The starting design is a 118-residue nanobody with no reliably predicted position on its target, the phage gp6-like head-tail connector protein from Rhizobium rhizogenes. All structures and binding changes here are computed by a model, not measured.

Target sequence: MLDPIDLVTLEAAKRRLRILHDDEDDSIQDMVTEASAAIIDYVKLDDDELAALSGIQQHTARLACLNLVKWLYNDKDGQLGVKVASGYLPESVTMGLHRIRMPALA

Starting nanobody: QVQLVESGGGLVQAGGSLRLSCAASGSISNIYAMGWYRQAPGKQRDFLAVIRSGGSTSYADSVKGRFTISRDNAKNTAYLQMNSLKVEDTAVYYCAALLQDEVFKKYWGQGTQVTVSS

Here is the predicted structure of the unmutated complex.
């Protein structure tokens, strides 16, 4: 079962999106949670391995998470959200993650 | 470093209620979220609920409608109100905390036993 870990805070996500109001906080929090879960599942690390990541590796995961939140926020018709739920991540997100993930297949 | 202490566990009959508490101490200024997990014998630890510093909550589907997480920021304490308990809720219940600057590291309590009898 996926743990609901927020890789970034709601406030960090709002700064990335340049949003100053609170009207969409619940929706953006849902995106943060979904993006975080997708990245954690993609990297295939357990809790101990995640806690052992270097500061640079953690920063890389946070940036990938912020990029995915931005993609979800701008997602028309929810199509990217459906793909993320089935395990797809955009290349702009995964390029940042190769420093963390052990390749499972080509 | 954050220390977490769970309390409120015990024996309860099916259909009953319990309220668990998790008091945080130590370097608590950066706690972003507090959550509850449980582990039954021979099973993996399961997520139950989380409450974030802004008040946002998330629940596992298995406990939605029966369990409610809340937080007293002045006491740095999270609570799990468990209603309509079932025998399958029997487990060790763990509190966890997430710090804002260490998002990949969970701080865990020692656990408190909840036993639901039929």
């Amino acid at each position: 079962m996926l743990d609901p870990i927020d890789l970034v805070t709601l406030e960090a996500a709002k700064r990335r999106l340049r949003i100053l109001h609170d009207d969409e906080d619940d929706s953006i929090q849902d995106m943060v949670t979904e993006a975080s879960a997708a990245i954690i599942d993609y990297v295939k690390l357990d809790d101990d391995e995640l806690a052992a990541l270097s500061g640079i590796q953690q920063h890389t995961a946070r940036l990938a998470c912020l990029n995915l939140v931005k993609w979800l926020y701008n997602d028309k018709d929810g199509q990217l959200g459906v793909k993320v739920a089935s395990g797809y991540l955009p290349e702009s997100v995964t390029m940042g993650l190769h420093r963390i993930r052990m390749p499972a297949l080509a | 470093q954050v220390q977490l202490v769970e309390s409120g566990g015990g024996l309860v009959q099916a259909g009953g209620s319990l309220r668990l508490s998790c008091a945080a101490s130590g370097s608590i200024s950066n706690i972003y979220a507090m959550g509850w997990y449980r582990q039954a014998p021979g099973k993996q630890r399961d997520f139950l609920a989380v409450i974030r510093s802004g008040g946002s909550t998330s629940y596992a589907d298995s406990v939605k409608g029966r369990f409610t997480i809340s937080r007293d920021n002045a006491k740095n304490t999270a609570y799990l109100q468990m209603n309509s308990l079932k025998v399958e809720d029997t487990a060790v219940y763990y509190c966890a905390a997430l710090l804002q600057d260490e998002v990949f590291k969970k701080y865990w309590g020692q656990g408190t036993q909840v036993t639901v009898s039929s």

Numbering runs sequentially along each chain, without an antibody scheme. Target residues are always labelled as such, and the rest belong to the nanobody. Each round is compared with the baseline, meaning the best design so far.

## Round 1: V103L

With V103L in CDR3, the nanobody is predicted to bind better, and this becomes the baseline. It now has a defined pose, with L103 resting against target V8. Leucine reaches farther than valine and may meet that hydrophobic side chain more easily, though there is no dependable starting pose to compare.

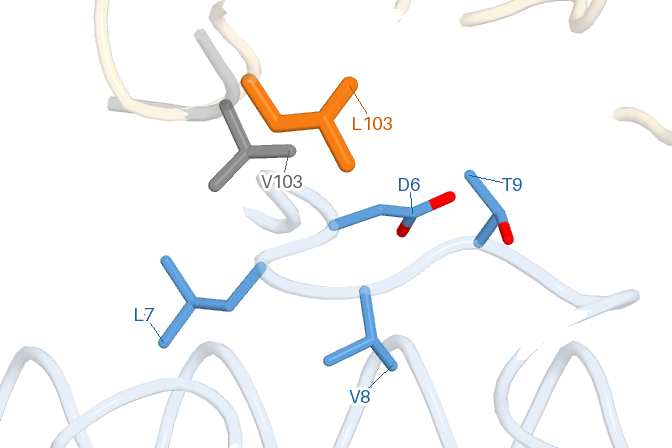
V103L beside target D6, L7, V8 and T9, with the old side chain gray, the new one orange and target residues blue. Throughout, dashed lines are the polar contacts of just the one model drawn; the text goes by what most predictions agree on, which may be fewer bonds.

## Round 2: Y32F, S56K

Combining Y32F in CDR1 with S56K in CDR2 sharply decreases predicted affinity. In the baseline, Y32 lies against target D6 and T9 and hydrogen-bonds to that aspartate, while S56 only grazes target Q29. The variant cannot be placed reliably. Losing the tyrosine hydroxyl could be responsible, as could fitting a long lysine into serine's space.

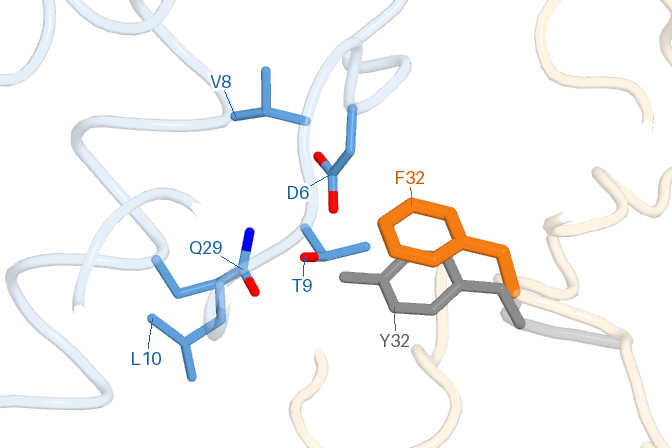
Y32F laid onto the earlier pose, near target D6, T9 and Q29.

## Round 3: R52E, F104Y, K105N

R52E in CDR2, with F104Y and K105N in CDR3, is predicted to bind far worse, and the pose becomes uncertain. R52 forms a salt bridge with target D6 and a hydrogen bond to target T33, so glutamate plausibly turns attraction into repulsion. F104Y also brings a hydroxyl to a largely hydrophobic pocket, and K105N shortens the side chain touching target A51. Any of these could contribute.

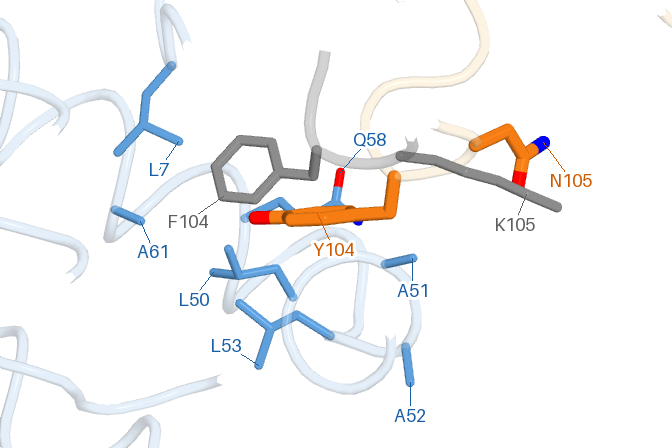
F104Y and K105N overlaid on the earlier pose, with target L7, L50, A51 and L53.

## Round 4: S58V, F104I, K105I

Predicted affinity falls steeply with S58V in CDR2 plus F104I and K105I, and no clear binding mode remains. Baseline S58 merely brushes target T33 and K105 touches target A51, whereas F104 nestles among target L7, L50, L53, Q58, A61 and R62. Replacing that ring with a smaller, branched side chain is the likeliest cause, but it is not tested alone.

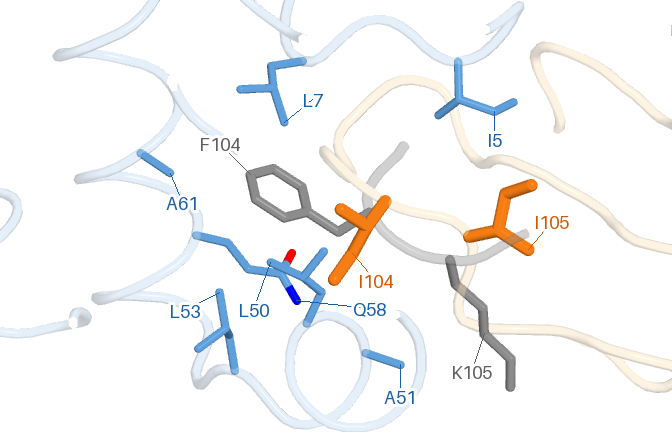
F104I and K105I with target L7, L50, A51, L53 and Q58.

## Round 5: F104L

F104L alone is predicted to bind worse, so phenylalanine stays. Leucine still reaches target L7, L50 and Q58, but loses target L53, A61 and R62. Both side chains are hydrophobic, which suggests that this pocket also rewards the size and flat shape of the ring.

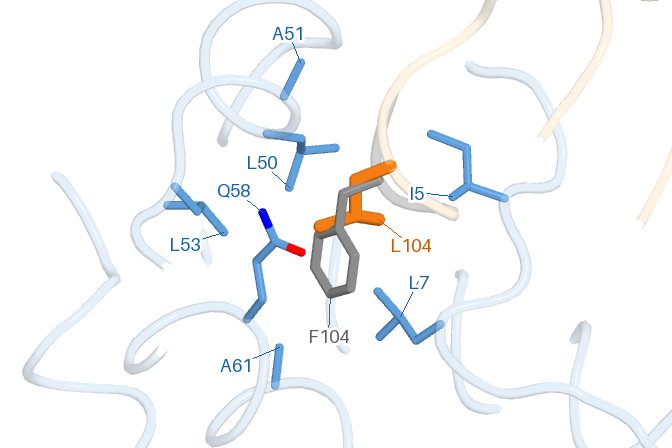
F104L among target L7, L50, L53, Q58 and A61.

## Round 6: S56I, K105R, K106R

S56I in CDR2, together with K105R and K106R in CDR3, greatly increases predicted affinity, and all three join the baseline. Where serine hardly reaches target Q29, I56 lies against both target D25 and Q29, probably using the carbon portions of those polar residues. R105 keeps the contact with target A51. R106, like the lysine before it, touches target I5 and forms salt bridges with target D3 and D47.

Elsewhere, framework F47 picks up target M1, and F104 gains a backbone-to-backbone hydrogen bond with target A51. Y32 trades its hydrogen bond to target D6 for one to the backbone of target L10. The benefit may come partly from this wider settling, and no single mutation can take the credit.

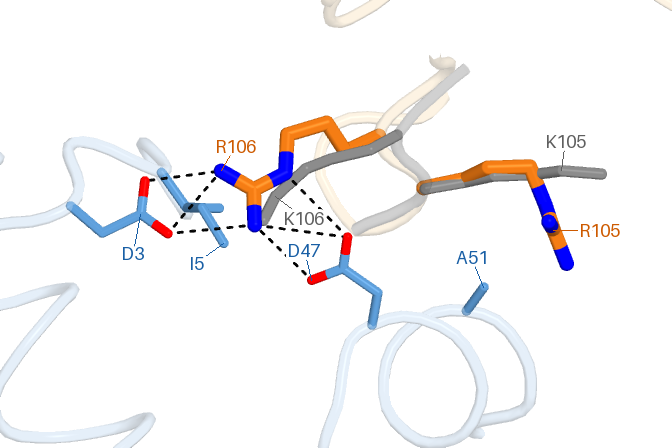
K106R and K105R with target D3, I5, D47 and A51.

## Round 7: R52Y, S58K

The CDR2 pair R52Y and S58K is predicted to bind better and is carried forward. Position 52 gives up its salt bridge with target D6 and its hydrogen bond to target Q29. The tyrosine lies against both residues and hydrogen-bonds to target D6 and T33.

While S58 has no lasting contact, K58 forms salt bridges with target D26 and D30, hydrogen-bonds to the backbone of target D26 and touches target M1. Y32 also gains a hydrogen bond to target Q29, and L103 reaches target T9. In effect, the positive charge moves to face an acidic stretch of helix while tyrosine keeps the old site engaged, which may explain the joint gain.

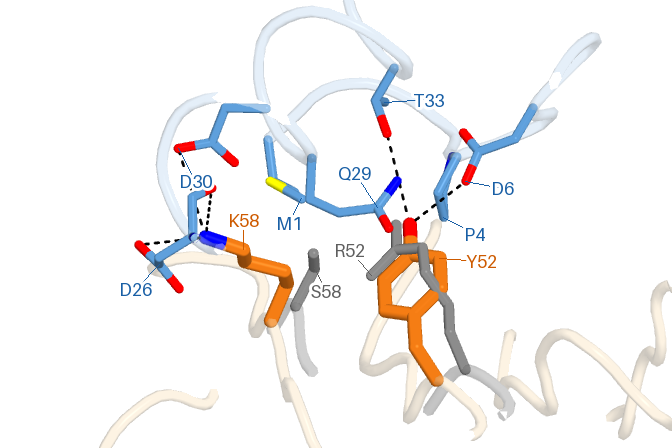
R52Y and S58K with target M1, D6, D26, Q29, D30 and T33.

## Round 8: L98T, E102N

L98T and E102N in CDR3 leave predicted affinity about the same, and neither is kept. Threonine loses leucine's faint contact with target P4 and D6, while N102 just reaches target Q58, where glutamate has no regular partner. Y32 also stops resting on target D6. Both mutated positions appear peripheral.

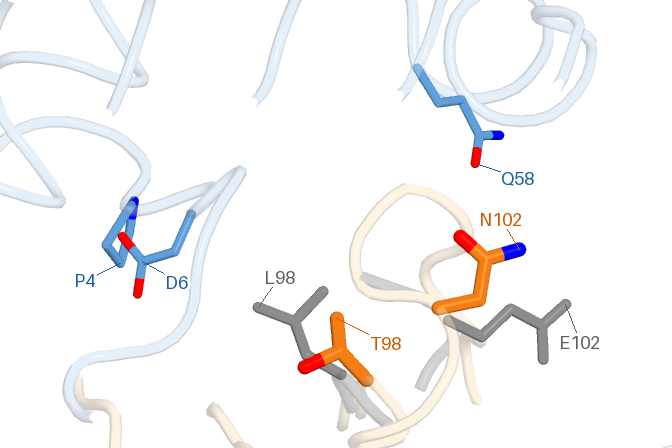
L98T and E102N with target P4, D6 and Q58.

## Round 9: I56T, F104M

Predicted affinity decreases with I56T and F104M. T56 exchanges isoleucine's packing against target D25 and Q29 for a hydrogen bond to target D26, while K58 loses its salt bridge to that aspartate. M104, like leucine earlier, retains only target L7, L50 and Q58, and the backbone bond to target A51 disappears. A new contact between L103 and target D6 apparently cannot make up for these losses.

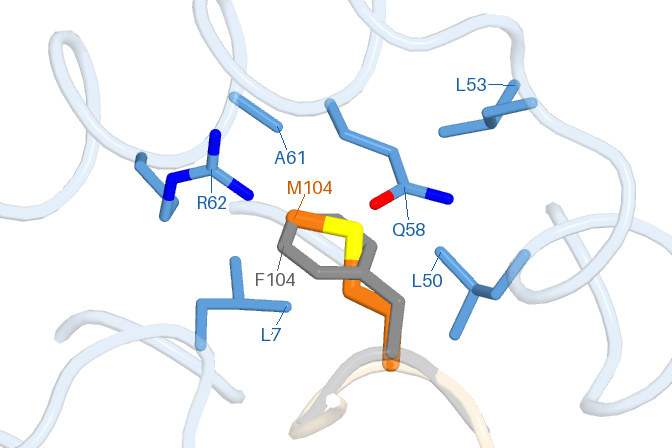
F104M among target L7, L50, L53, Q58, A61 and R62.

## Round 10: E102N

On its own, E102N is predicted to bind about as well as the baseline, which stays unchanged. Asparagine again skims target Q58, and L103 gains contact with target D6. Since E102 has no consistent partner, its charge seems to matter little.

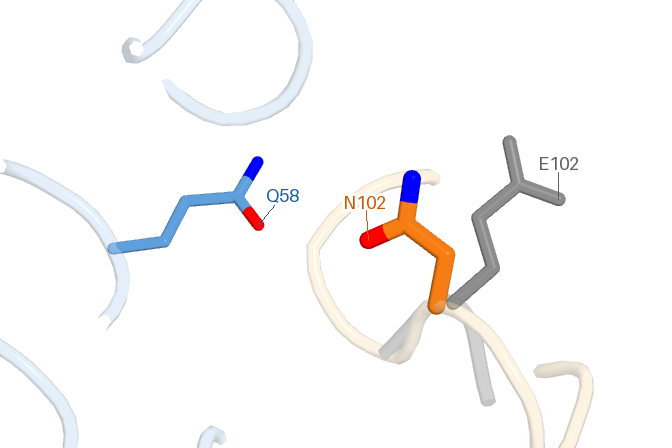
E102N near target Q58.

## Round 11: Y32D, Y52I, F104Y

Mutating all three CDRs with Y32D, Y52I and F104Y causes a large drop in predicted affinity and leaves no trustworthy pose. Aspartate replaces a ring lying against target D6 with a like charge, and isoleucine cannot supply Y52's hydrogen bonds to target D6 and T33. F104Y again adds polarity to the pocket, though its own share remains unknown.

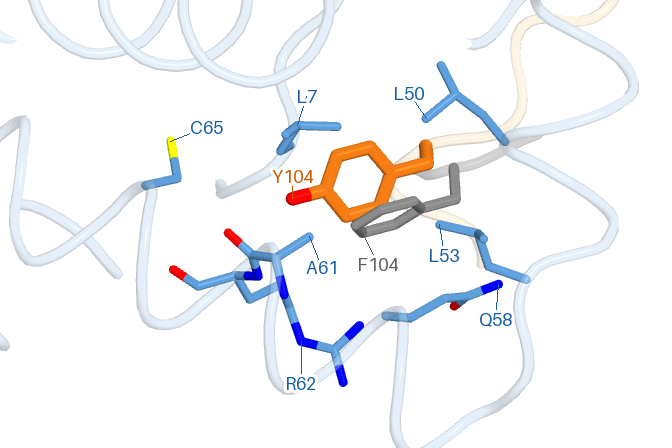
F104Y laid onto the earlier pose, among target L7, L50, L53, A61 and C65.

## Round 12: Y32I, Y52W, K58N

The variant carrying Y32I, Y52W and K58N is predicted to bind much worse, with its placement unresolved. Isoleucine lacks Y32's hydrogen-bonding hydroxyl, tryptophan may be too bulky beside target D6 and Q29, and asparagine cannot replace K58's salt bridges to target D26 and D30. Much of the polar network is probably disrupted at once.

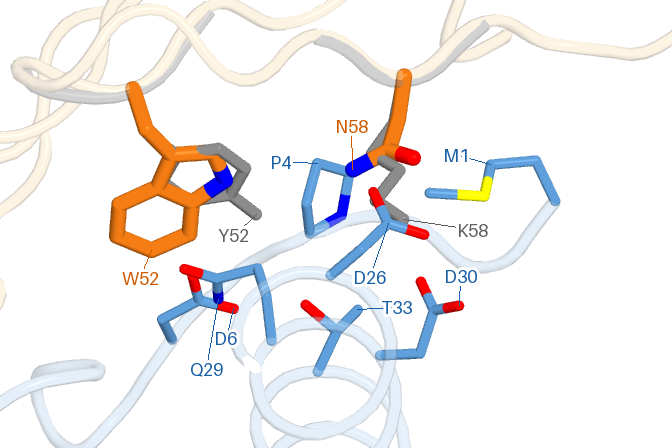
Y52W and K58N overlaid on the earlier pose, with target D6, D26, Q29 and D30.

## Round 13: G54S

G54S in CDR2 makes essentially no difference to predicted affinity and is not adopted. Glycine has no persistent contact, and serine only brushes target L10. There seems to be room for a small side chain here, but little for it to do.

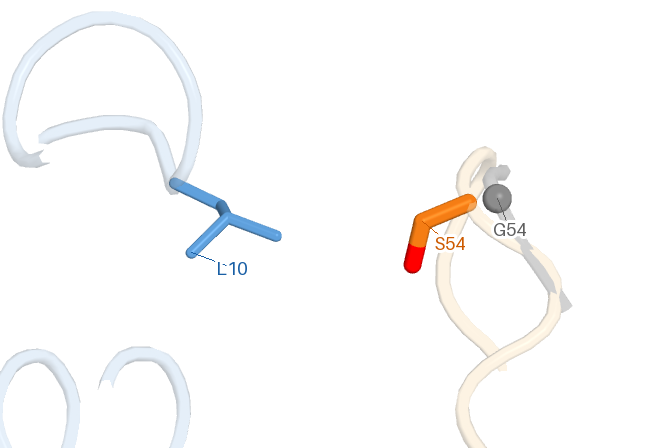
G54S near target L10.

## Round 14: R105D, R106A

Together, R105D and R106A decrease predicted affinity severely, and the pose is no longer well defined. Alanine cannot make R106's salt bridges with target D3 and D47. Aspartate replaces the arginine touching target A51, adding negative charge near the same acidic region. Poorer charge matching is a reasonable explanation for the pair.

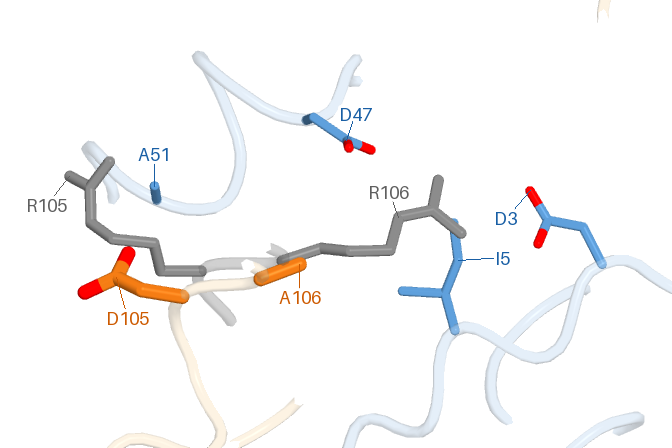
R106A and R105D laid onto the earlier pose, with target D3, I5, D47 and A51.

## Round 15: I56T, R105Y

With I56T and R105Y, the nanobody is predicted to bind far worse and has no convincing docked position. The mutations alter the side chains lying against target D25 and Q29 (I56) and target A51 (R105). I56T is compatible with a defined pose in round 9, so suspicion falls on tyrosine's bulk or lack of charge, but the contacts do not settle it.

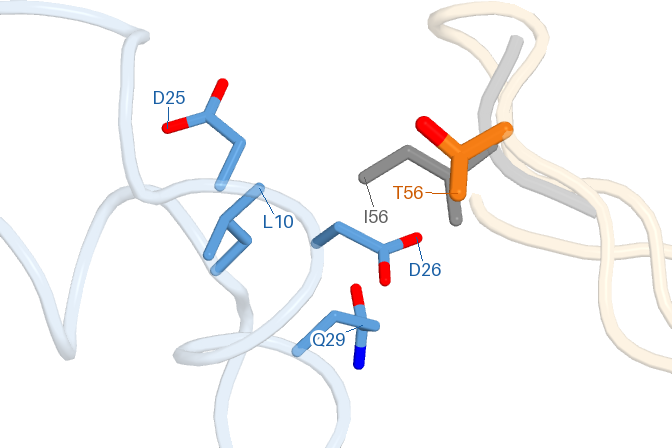
I56T overlaid on the earlier pose, near target L10, D25, D26 and Q29.

## Round 16: V50I, I56S, R106D

Predicted affinity drops heavily when V50I and I56S in CDR2 accompany R106D, and no reliable pose emerges. Aspartate at 106 would face target D3 and D47, making repulsion a likely factor. I56S may also give up packing against target D25 and Q29, while V50I could crowd target P4, which valine already touches.

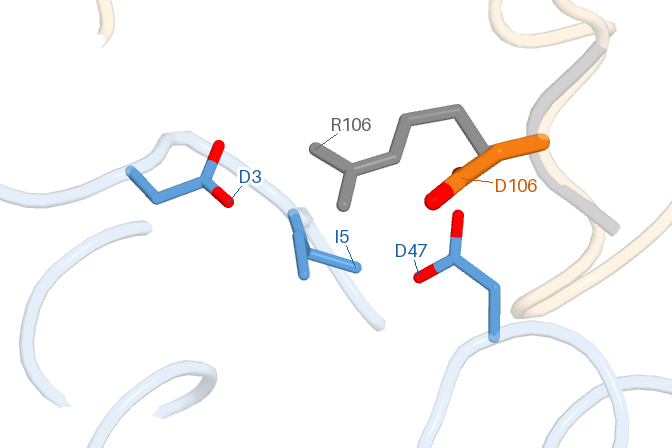
R106D laid onto the earlier pose, beside target D3, I5 and D47.

## Round 17: L103Y

The single mutation L103Y is predicted to bind much worse. Baseline L103 fits along target L7, V8 and T9, and tyrosine alone is enough to make the pose uncertain. Taken with round 1, this suggests a narrow preference for shape: valine may be too short, and tyrosine too large or polar.

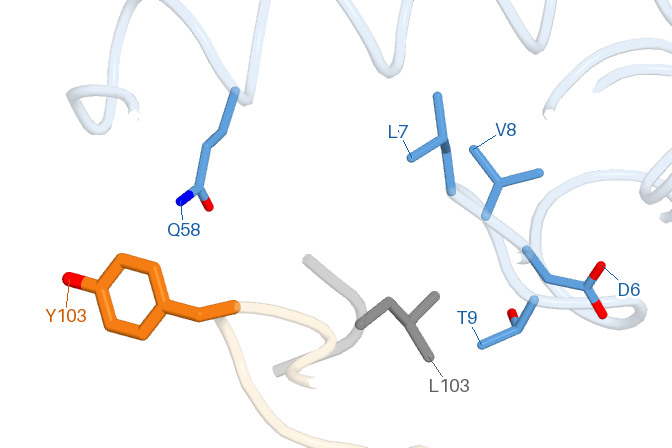
L103Y overlaid on the earlier pose, beside target L7, V8 and T9.

## Round 18: N30S

Predicted affinity holds roughly steady with N30S in CDR1, so the baseline keeps N30. Neither asparagine nor serine makes sustained contact with the target, consistent with a position outside the interface.

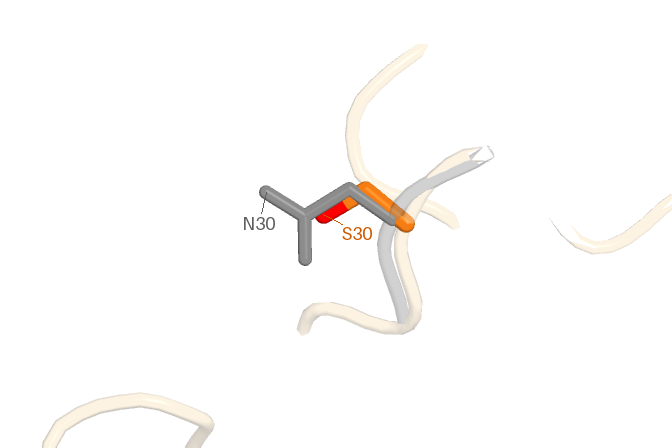
N30S, with no target residue close enough to be drawn.

## Round 19: Y59T, F104L, R106V

Y59T in CDR2, combined with F104L and R106V, lowers predicted affinity greatly and leaves the binding mode unclear. Y59 has only a glancing contact with target M1, so the CDR3 mutations are the stronger suspects. Leucine reaches less of the F104 pocket in round 5, and valine cannot form salt bridges with target D3 and D47.

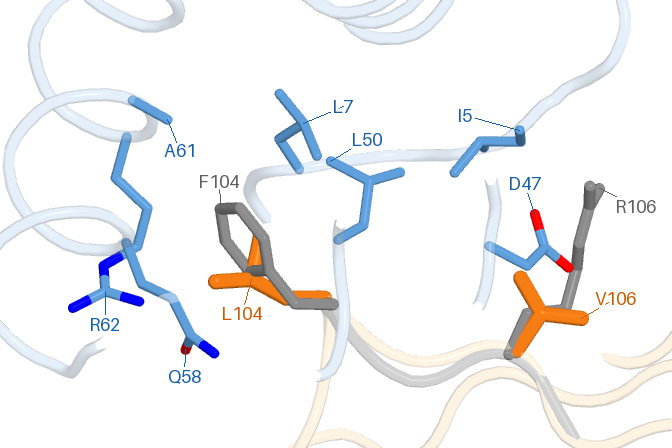
F104L and R106V laid onto the earlier pose, with target I5, L7, D47, L50 and Q58.

## The final design and what the target favors

The best design is the round 7 baseline, carrying R52Y, S56I, S58K, V103L, K105R and K106R. It is predicted to bind far better than the start, with a confidently modelled interface.

Final nanobody: QVQLVESGGGLVQAGGSLRLSCAASGSISNIYAMGWYRQAPGKQRDFLAVIYSGGITKYADSVKGRFTISRDNAKNTAYLQMNSLKVEDTAVYYCAALLQDELFRRYWGQGTQVTVSS

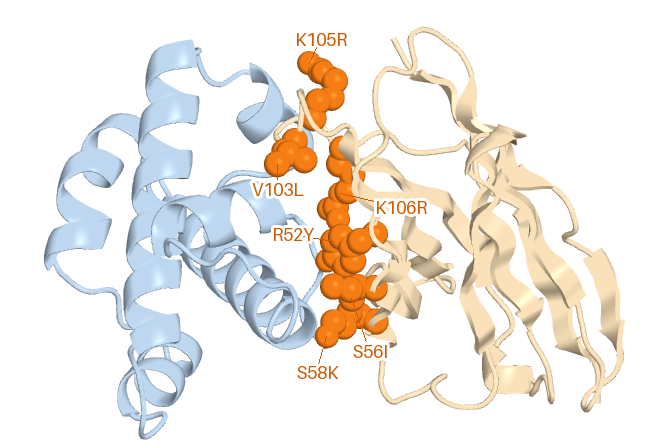
The final complex, with the target pale blue, the nanobody pale orange and side chains that differ from the start as orange spheres.

The predictions favor a closely fitted hydrophobic pair in CDR3: leucine at 103 along target L7, V8 and T9, and phenylalanine at 104 in the pocket around target L7, L50, L53 and A61. They also favor positive charges facing acidic patches, with K58 at target D26 and D30, R106 at target D3 and D47, and R105 alongside on target A51.

Tyrosines at 32 and 52 combine packing with hydrogen bonds around target D6 and Q29, and I56 adds a nonpolar surface against target D25 and Q29. The framework takes part too: Y37 hydrogen-bonds to target D3, W108 does so to target D47, and F47 rests on target M1 and P4.

For predicted affinity, avoid shrinking F104 or replacing L103 with valine or tyrosine, the preferences backed by single mutations. Combined mutations also argue against removing the tyrosines at 32 and 52, stripping the positive charges, or placing acidic residues near the target's aspartates. The changes tried at 30, 54, 98 and 102 offer little either way.